# An antibody Fv against a Pseudoalteromonas DUF1367 family protein

The binder covered a largely helical surface of a Pseudoalteromonas DUF1367 family protein, where hydrophobic and aromatic side chains lay among charged ones. All structures and binding outcomes described here came from computation, and none was measured.

Target sequence: MRTINGFMPVDEQDKEVARTVKVGDVVRCNLVRPRNIYFHKKYMSLLKMAFDHFTPKPIEHNGRTLIPLKNFDEFRKWVAVKAGYYEVIGYPDSSVRVRAKSIAFHKMEEDEFQGLYSRSIDALLQHVLSSYKSYDEVEETVNKVMNYA

Starting Fv: VH: EVQLQESGPSLVKPSQTLSLTCSVTGDSITSNFWSWIRKFPGNKLEYMGYIISDEDTYYHPSLKSRISITRDTSKNQYYLQLNSVTTEDTATYYCASMSMDVWGAGTTVTVSS VL: DIVLTQSPATLSVTPGDSVSLSCRASQSIDRFLHWYQQKSHESPRLLIKYASQRLSGIPSRFSGSGSGTDFTLSINSVETEDFGMYFCQQDYTYPLTFGGGTKLEIK

Modelled complex:
């Protein structure tokens, strides 16, 4: 991972390699942007977990309490918009509508996907997963669902 | 428990369109990615594509000019359409979940005159 | 496209033997390799995910190892129910690809 101060390890395997590199060493490295379906499956698992926790709040209409339905496709689209993955559609009367971008995982660059994933967790913590203490707790739960050691 | 079942014709003539249905039970079709895979004679497997939503699909590059994957959320089904088939499209077709840990039973389609 | 080369194409053994099935990738796929079993007239069955993680319900005689380009499925003391086809599959990058398979058959 490139940072303002150099490169940092991003997982336990990278940390073990970093421990073997001394200041002043010259090492060969390959910078790779992998595109793999594992991360797309992980995003869907995050959304499914969060959707299961989502309970629409009752509303009042004409003196009656209504319990809104929930829909996974609409939930997924809402999360994408909150994560900044939207487009603005203009109409002839100068009104606008915001809609989720189509998420074409197989065409998405890795840093774009990491941004989508990270900001989706932030949005979910704020609006749906309020019982979770942190980003890391959400990530830990999703990793357990994926059975990734 | 999620279960998948393919249905459709077992014989299709060359140049026609192959249409298959996957019926999903035990989960909502909107809660997952759903795949089509085929196995040719000689035990060669090909991943054909997946569907997330009506607007979010992936197709294998070799098929993208003639494949379509769609769904009907009211029937909890998703579909494979393969246009302009040839005898080389003779295969057993499977539907599967995104993680490919759940597969349908498979349906064998022969393309022959 | 990532090509997965499985060897041997056919492996003839007696029940009780221990065997190793090879899968080689044309480029590094880290640990994003999965193993499937397919018996005659059945659907594929996922055995091992991420090179080494056995799915629940899969007998402990199955194990997977490897990373990068070289992967191995090991069966310690083959049982009669284990005969069939074995496929490796990668989801490191699009398009998703399968190996050509290894047929495990009774000697």
């Amino acid at each position: 991972m490139r940072t303002i101060n150099g490169f940092m390890p991003v997982d336990e395997q990278d940390k073990e390699v970093a421990r073997t590199v001394k200041v002043g060493d010259v090492v060969r490295c390959n910078l790779v942007r992998p595109r793999n379906i594992y991360f797309h499956k992980k995003y869907m698992s995050l959304l499914k977990m969060a959707f299961d926790h989502f309970t629409p709040k009752p509303i009042e209409h004409n003196g009656r309490t209504l319990i809104p339905l929930k829909n996974f496709d609409e939930f997924r689209k809402w999360v994408a918009v909150k994560a900044g993955y939207y487009e603005v559609i203009g109409y002839p009367d100068s009104s606008v509508r915001v809609r989720a971008k189509s998420i074409a995982f197989h065409k998405m660059e890795e840093d774009e996907f990491q941004g989508l994933y990270s900001r989706s967790i932030d949005a979910l913590l704020q609006h749906v997963l309020s019982s979770y203490k942190s980003y890391d707790e959400v990530e830990e739960t999703v990793n357990k669902v994926m059975n990734y050691a | 428990e999620v279960q998948l079942q393919e249905s459709g014709p077992s014989l299709v003539k060359p140049s026609q369109t192959l249409s298959l249905t996957c019926s999903v039970t035990g989960d909502s079709i909107t809660s997952n990615f759903w795949s089509w895979i085929r196995k040719f004679p000689g035990n060669k497997l090909e991943y054909m594509g997946y569907i997330i939503s009506d607007e979010d699909t992936y197709y294998h590059p070799s098929l993208k000019s003639r494949i379509s994957i769609t769904r009907d959320t009211s029937k909890n089904q998703y579909y494979l359409q393969l246009n302009s088939v040839t005898t080389e499209d003779t295969a057993t077709y499977y539907c599967a979940s995104m993680s490919m840990d759940v597969w349908g039973a498979g349906t064998t389609v022969t393309v022959s005159s | 496209d990532i090509v997965l080369t499985q060897s041997p194409a056919t492996l003839s053994v007696t029940p009780g033997d221990s065997v190793s099935l090879s899968c080689r990738a044309s480029q590094s796929i880290d640990r994003f390799l999965h193993w499937y079993q397919q018996k005659s007239h059945e659907s594929p069955r996922l055995l091992i995910k991420y090179a080494s993680q056995r799915l629940s319900g899969i007998p402990s005689r199955f194990s997977g190892s490897g990373s990068g380009t070289d992967f191995t499925l090991s069966i310690n003391s083959v049982e009669t129910e284990d005969f069939g086809m074995y496929f490796c599959q990668q989801d490191y990058t699009y398009p998703l690809t399968f190996g050509g398979g290894t047929k495990l058959e009774i000697k």

Numbering is sequential along each chain rather than by an antibody scheme, and binder residues are labelled heavy or light. Initially, the light chain gathered around target Ile37 and Tyr38, while the heavy chain reached target Met44, Phe105 and His106. Each variant was made from the current lead and compared with it.

## Heavy p.Ser31Gln / light p.Asp91Glu

Per the model, heavy p.Ser31Gln / light p.Asp91Glu probably boosted affinity, and this variant became the current lead. In CDR-H1, serine had only grazed target Lys48 and Phe72, whereas the longer glutamine rested against Phe72. In CDR-L3, glutamate kept the salt bridge to target Lys41 and the packing against target Ile37, but lost a backbone hydrogen bond to the latter. Elsewhere, heavy Thr30 and Phe33 gained packing, while heavy Asp56 lost its links to target Arg76 and Ser102. Greater reach may have helped, though neither change was tested alone.

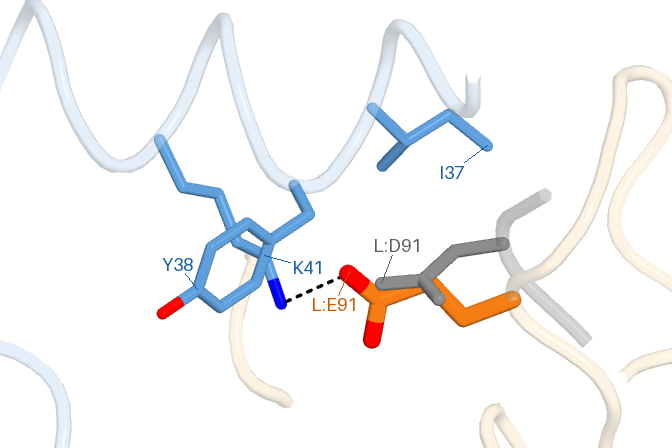
Light p.Asp91Glu, with the old side chain gray, the new one orange, and target Ile37, Tyr38 and Lys41 blue. Throughout, dashed lines are the polar contacts of just the one model drawn; some don't hold up in repeat predictions, and the text doesn't count them.

## Light p.Tyr50Arg

Predicted affinity for light p.Tyr50Arg was severely compromised, and the change was dropped. This CDR-L2 tyrosine had lain against target Tyr38; with arginine, the model could not place the Fv reliably. Replacing an aromatic partner with a positive charge near target Lys41 plausibly explained the loss.

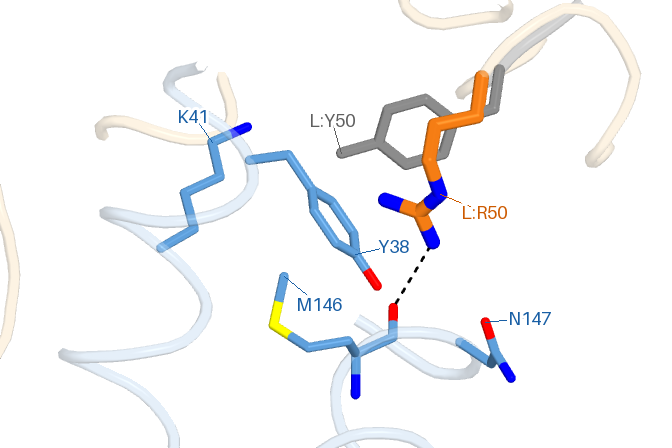
Light p.Tyr50Arg beside target Tyr38, Lys41, Met146 and Asn147.

## Heavy p.Asp56Ile / light p.Tyr94Gln

In our computational screen, heavy p.Asp56Ile / light p.Tyr94Gln was predicted to weaken binding greatly, so the current lead stayed. Heavy Asp56 in CDR-H2 had hydrogen-bonded to the backbone of target Phe105, which an isoleucine side chain cannot do. Light Tyr94 in CDR-L3 had contacted target Ile37 and His106 and hydrogen-bonded to target His40. Either loss could have mattered, but no dependable structure emerged.

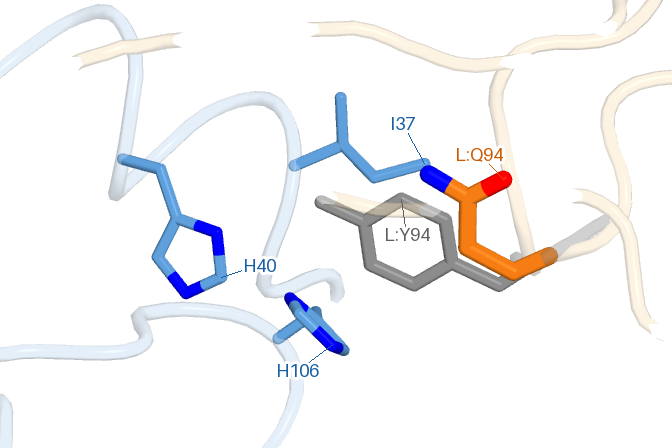
Light p.Tyr94Gln, overlaid on the earlier design's pose, with target Ile37, His40 and His106.

## Heavy p.Ser53Thr / light p.Asp30Leu

The model indicated that heavy p.Ser53Thr / light p.Asp30Leu probably lowered affinity sharply, and neither change was kept. Heavy Ser53 in CDR-H2 had only brushed target Arg76, and light Asp30 in CDR-L1 had no consistent partner. Those sparse contacts did not explain why the variant lacked a clear binding position.

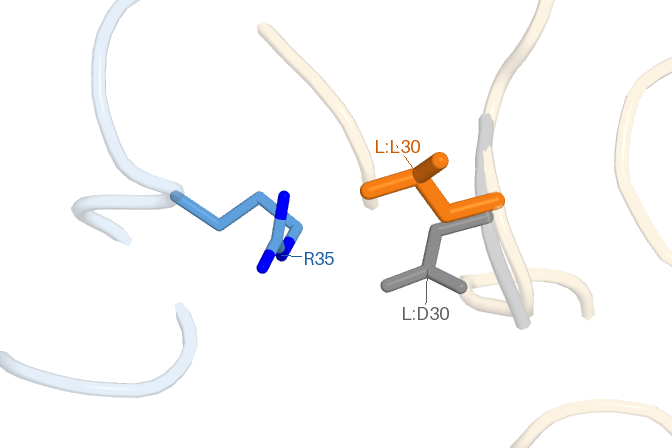
Light p.Asp30Leu, overlaid on the earlier design's pose, near target Arg35.

## Heavy p.Asp56Trp / light p.Glu91Gln

For heavy p.Asp56Trp / light p.Glu91Gln, computed affinity was badly compromised, and the pair was discarded. The small heavy Asp56 had fitted against target Ile103 and Ala104, where tryptophan may have been too bulky. Glutamine removed the charge that light Glu91 had paired with target Lys41. The complex could not be modelled with confidence, and the two effects remained unseparated.

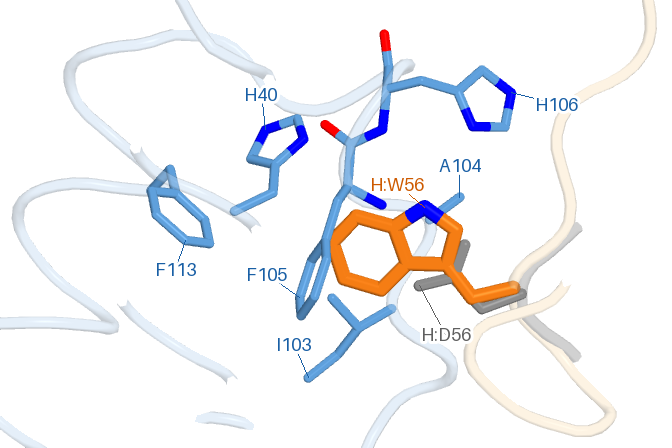
Heavy p.Asp56Trp, overlaid on the earlier design's pose, among target residues including Ile103, Ala104, Phe105 and His106.

## Heavy p.Ser53Pro / light p.Lys49Gly

Our screen predicted much weaker binding for heavy p.Ser53Pro / light p.Lys49Gly, leaving the current lead in place. Light Lys49, a framework residue, had leaned on target Ala149 and hydrogen-bonded to its backbone. Glycine has no side chain to reach that far, and proline may have distorted CDR-H2 near target Arg76. No trustworthy pose was available to check either idea.

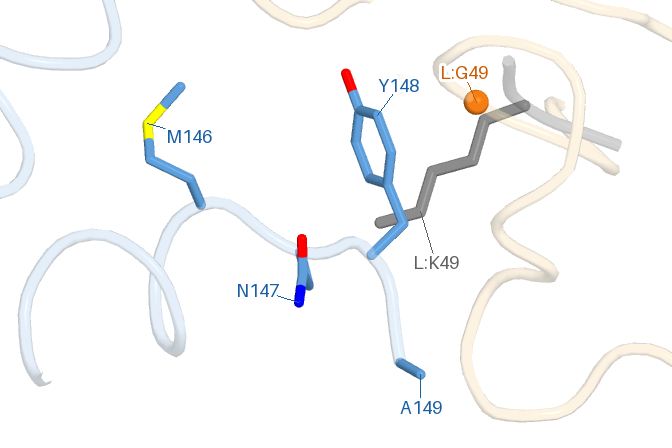
Light p.Lys49Gly beside target Met146, Asn147, Tyr148 and Ala149.

## Heavy p.Tyr50His

Per the model, heavy p.Tyr50His probably lowered affinity, and it was not retained. This CDR-H2 tyrosine had made glancing contact with target His40 and His106; histidine made no lasting contact. The Fv shifted: heavy Ile52 gained target His40, but both it and heavy Phe33 lost target Phe105, and heavy Asp56 lost target Ile103. The larger ring may therefore have helped position its neighbours.

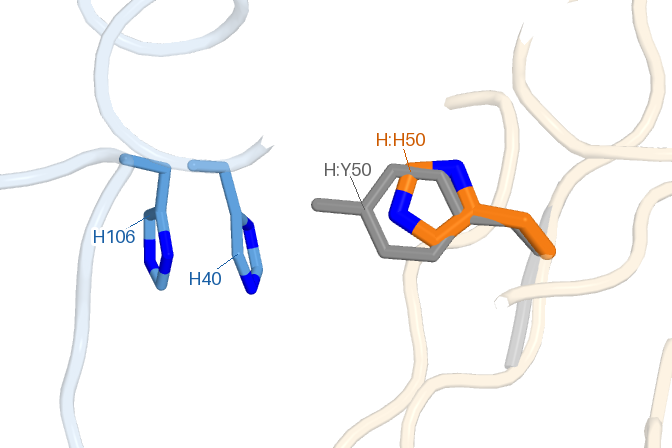
Heavy p.Tyr50His with target His40 and His106.

## Heavy p.Asn32Gly

Predicted affinity for heavy p.Asn32Gly improved, making this variant the current lead. The CDR-H1 position only skimmed target Met44 both before and after. Adjacent heavy Phe33 exchanged contact with target Phe105 for target Lys41, and heavy Asp56 lost target Ile103. Glycine's flexible backbone may have let the loop settle more comfortably, although the contacts alone did not explain the gain.

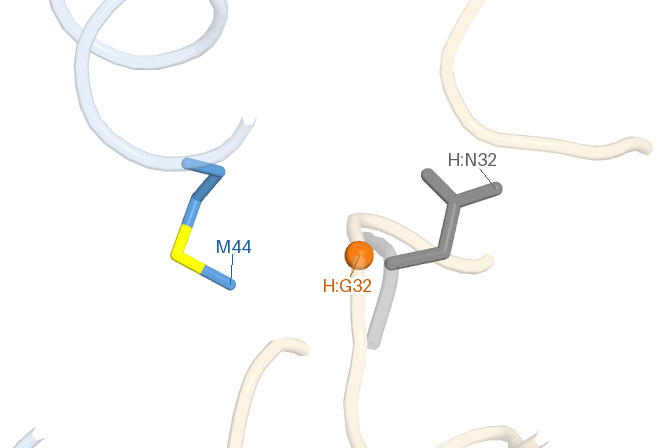
Heavy p.Asn32Gly beside target Met44.

## Light p.Lys49Phe / p.Tyr50Phe

In our screen, light p.Lys49Phe / p.Tyr50Phe was predicted to weaken binding greatly and was set aside. Light Lys49 had by then been hydrogen-bonding to the backbone of target Met146 and Asn147; phenylalanine offered only packing, against target Asn147 and Tyr148. Light Phe50 still met target Tyr38, but across the interface, heavy Asp56 and Thr57 lost their hydrogen bonds to the target. Packing apparently could not replace the polar contacts, though the missing tyrosine hydroxyl may also have contributed.

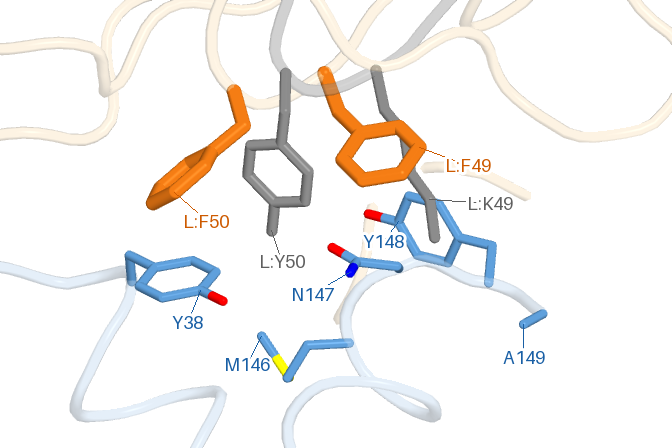
Light p.Lys49Phe / p.Tyr50Phe with target Tyr38 and Met146 through Ala149.

## Light p.Phe32Tyr

According to the model, light p.Phe32Tyr probably reduced affinity, so phenylalanine stayed. The CDR-L1 ring remained against target Tyr38 and added packing and a hydrogen bond with target Asn36, while light Lys49 gained a bond to the backbone of target Ala149. These additions did not account for the decline. One possibility is that stripping water from the hydroxyl cost more than its bond returned.

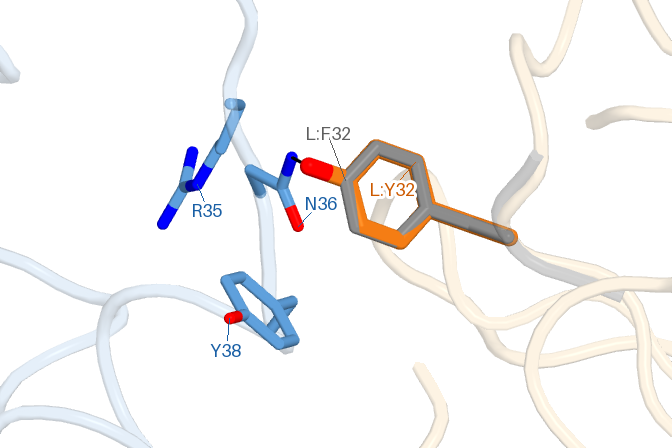
Light p.Phe32Tyr near target Arg35, Asn36 and Tyr38.

## Heavy p.Tyr58Ile

Modelled affinity for heavy p.Tyr58Ile was severely compromised, and the change was rejected. The CDR-H2 tyrosine had rested on target His106, and with isoleucine the Fv's placement became uncertain. A shorter, branched side chain likely could not reproduce that contact between rings.

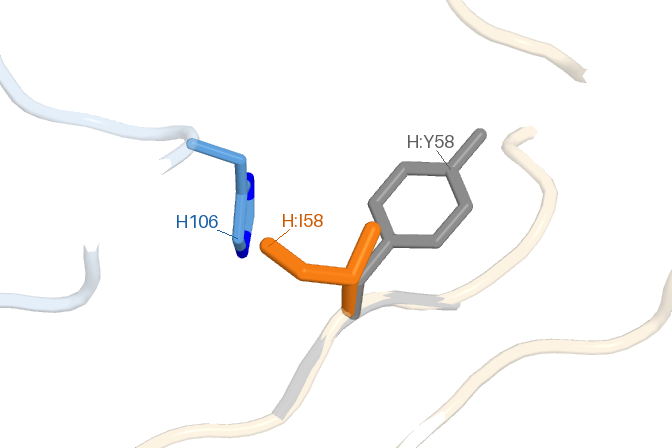
Heavy p.Tyr58Ile, overlaid on the earlier design's pose, beside target His106.

## Heavy p.Gln31Arg / p.Met98Ser

Heavy p.Gln31Arg / p.Met98Ser was predicted in our screen to weaken binding sharply and was not carried forward. Heavy Gln31 had nestled against target Lys48, Phe51 and Phe72, while heavy Met98 in CDR-H3 had held target Lys41 through packing and a backbone hydrogen bond. No reliable complex resulted. Arginine may have been repelled by target Lys48, serine may have been too short to pack, or both.

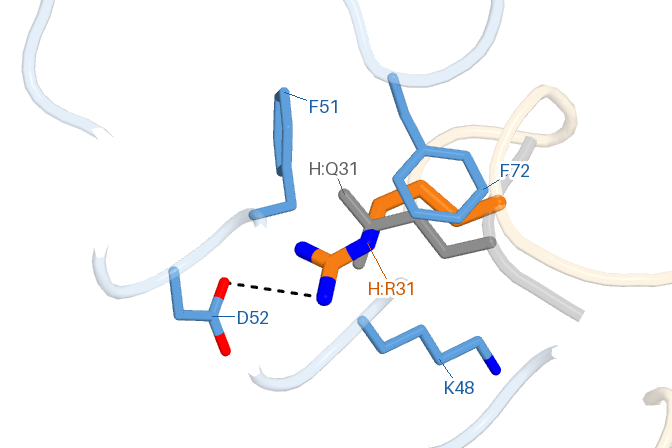
Heavy p.Gln31Arg among target Lys48, Phe51, Asp52 and Phe72.

## Light p.Tyr92Gly / p.Tyr94Asp

Per the model, light p.Tyr92Gly / p.Tyr94Asp probably lowered affinity, and both CDR-L3 tyrosines were kept. Light Tyr92 had lain against target Arg35, and light Tyr94 had engaged target Ile37, His40 and His106. Their replacements made only marginal contacts. Heavy Phe33 and Tyr50 picked up target Ile37, apparently without making up for the lost rings.

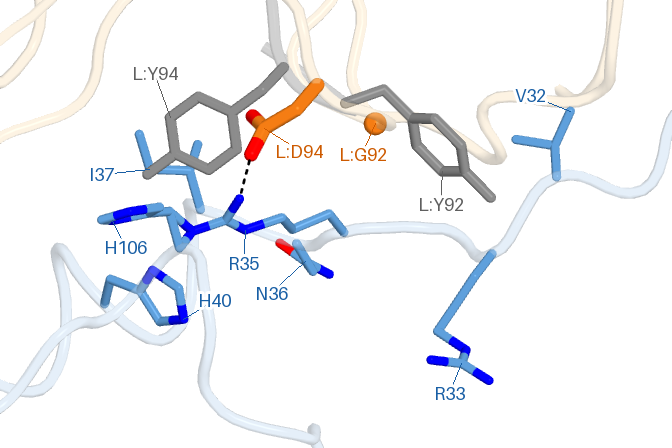
Light p.Tyr92Gly / p.Tyr94Asp with target residues including Arg35, Ile37, His40 and His106.

## Heavy p.Asp54Glu / p.Thr57Ile

Computed affinity for heavy p.Asp54Glu / p.Thr57Ile improved, and this CDR-H2 variant became the current lead. Neither acid at heavy position 54 touched the target consistently, and heavy Ile57 preserved threonine's backbone hydrogen bond to target His106. The contacts left the gain unexplained, and neither change could be credited alone.

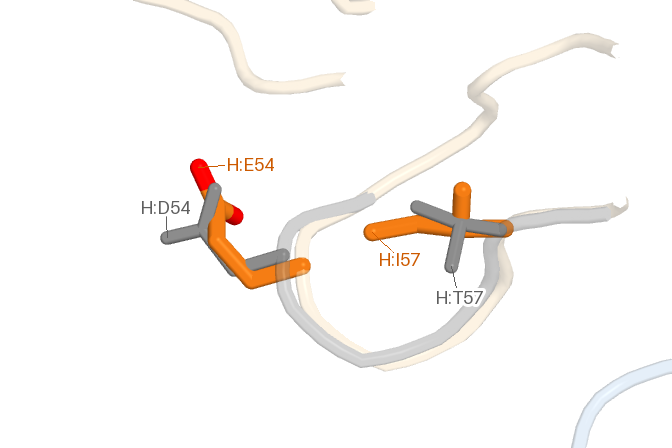
Heavy p.Asp54Glu / p.Thr57Ile, with no target residue close enough to be drawn.

## The resulting design

The best design combined heavy p.Ser31Gln / p.Asn32Gly / p.Asp54Glu / p.Thr57Ile with light p.Asp91Glu. It was predicted to bind far better than the starting Fv, with moderate confidence in the modelled interface.

Final Fv: VH: EVQLQESGPSLVKPSQTLSLTCSVTGDSITQGFWSWIRKFPGNKLEYMGYIISEEDIYYHPSLKSRISITRDTSKNQYYLQLNSVTTEDTATYYCASMSMDVWGAGTTVTVSS VL: DIVLTQSPATLSVTPGDSVSLSCRASQSIDRFLHWYQQKSHESPRLLIKYASQRLSGIPSRFSGSGSGTDFTLSINSVETEDFGMYFCQQEYTYPLTFGGGTKLEIK

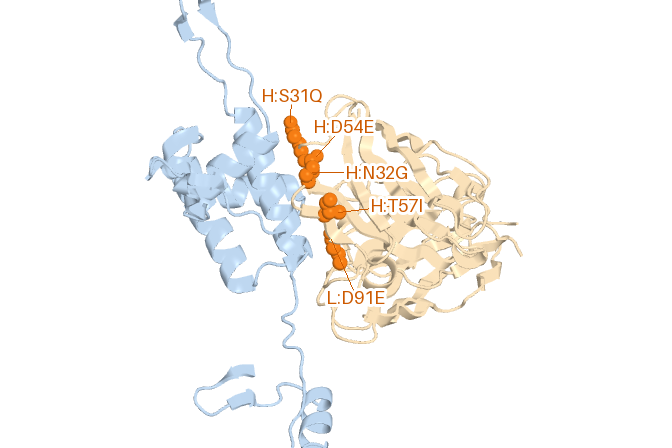
The whole final complex, with the target pale blue, the binder pale orange and side chains that differ from the start as orange spheres.

## What the predictions favored

The predictions favored aromatic side chains against the target's rings: light Phe32 and Tyr50 at target Tyr38, light Tyr94 at target His40 and His106, and heavy Tyr58 at target His106. Heavy Phe33 and Ile52 supplied hydrophobic cover for target Met44, as light Leu96 did for target Ile37.

Complementary charges accompanied this packing. Light Glu91 paired with target Lys41, which heavy Met98 also contacted. Heavy Asp27 and Arg71 paired with target Lys48 and Asp73, respectively, though neither was varied. The preferred designs also had a long, neutral glutamine at heavy 31, glycine at heavy 32, a small hydrogen-bonding aspartate at heavy 56 and lysine at light 49.

The results argued against removing interface rings or adding a hydroxyl at light 32. Less certainly, they discouraged positive charge near the target's lysines and hydrophobic replacements at heavy 56 or light 49. Sparse contact did not make a position safe to change, as heavy Tyr50 showed, and extra hydrogen bonds did not guarantee stronger predicted binding.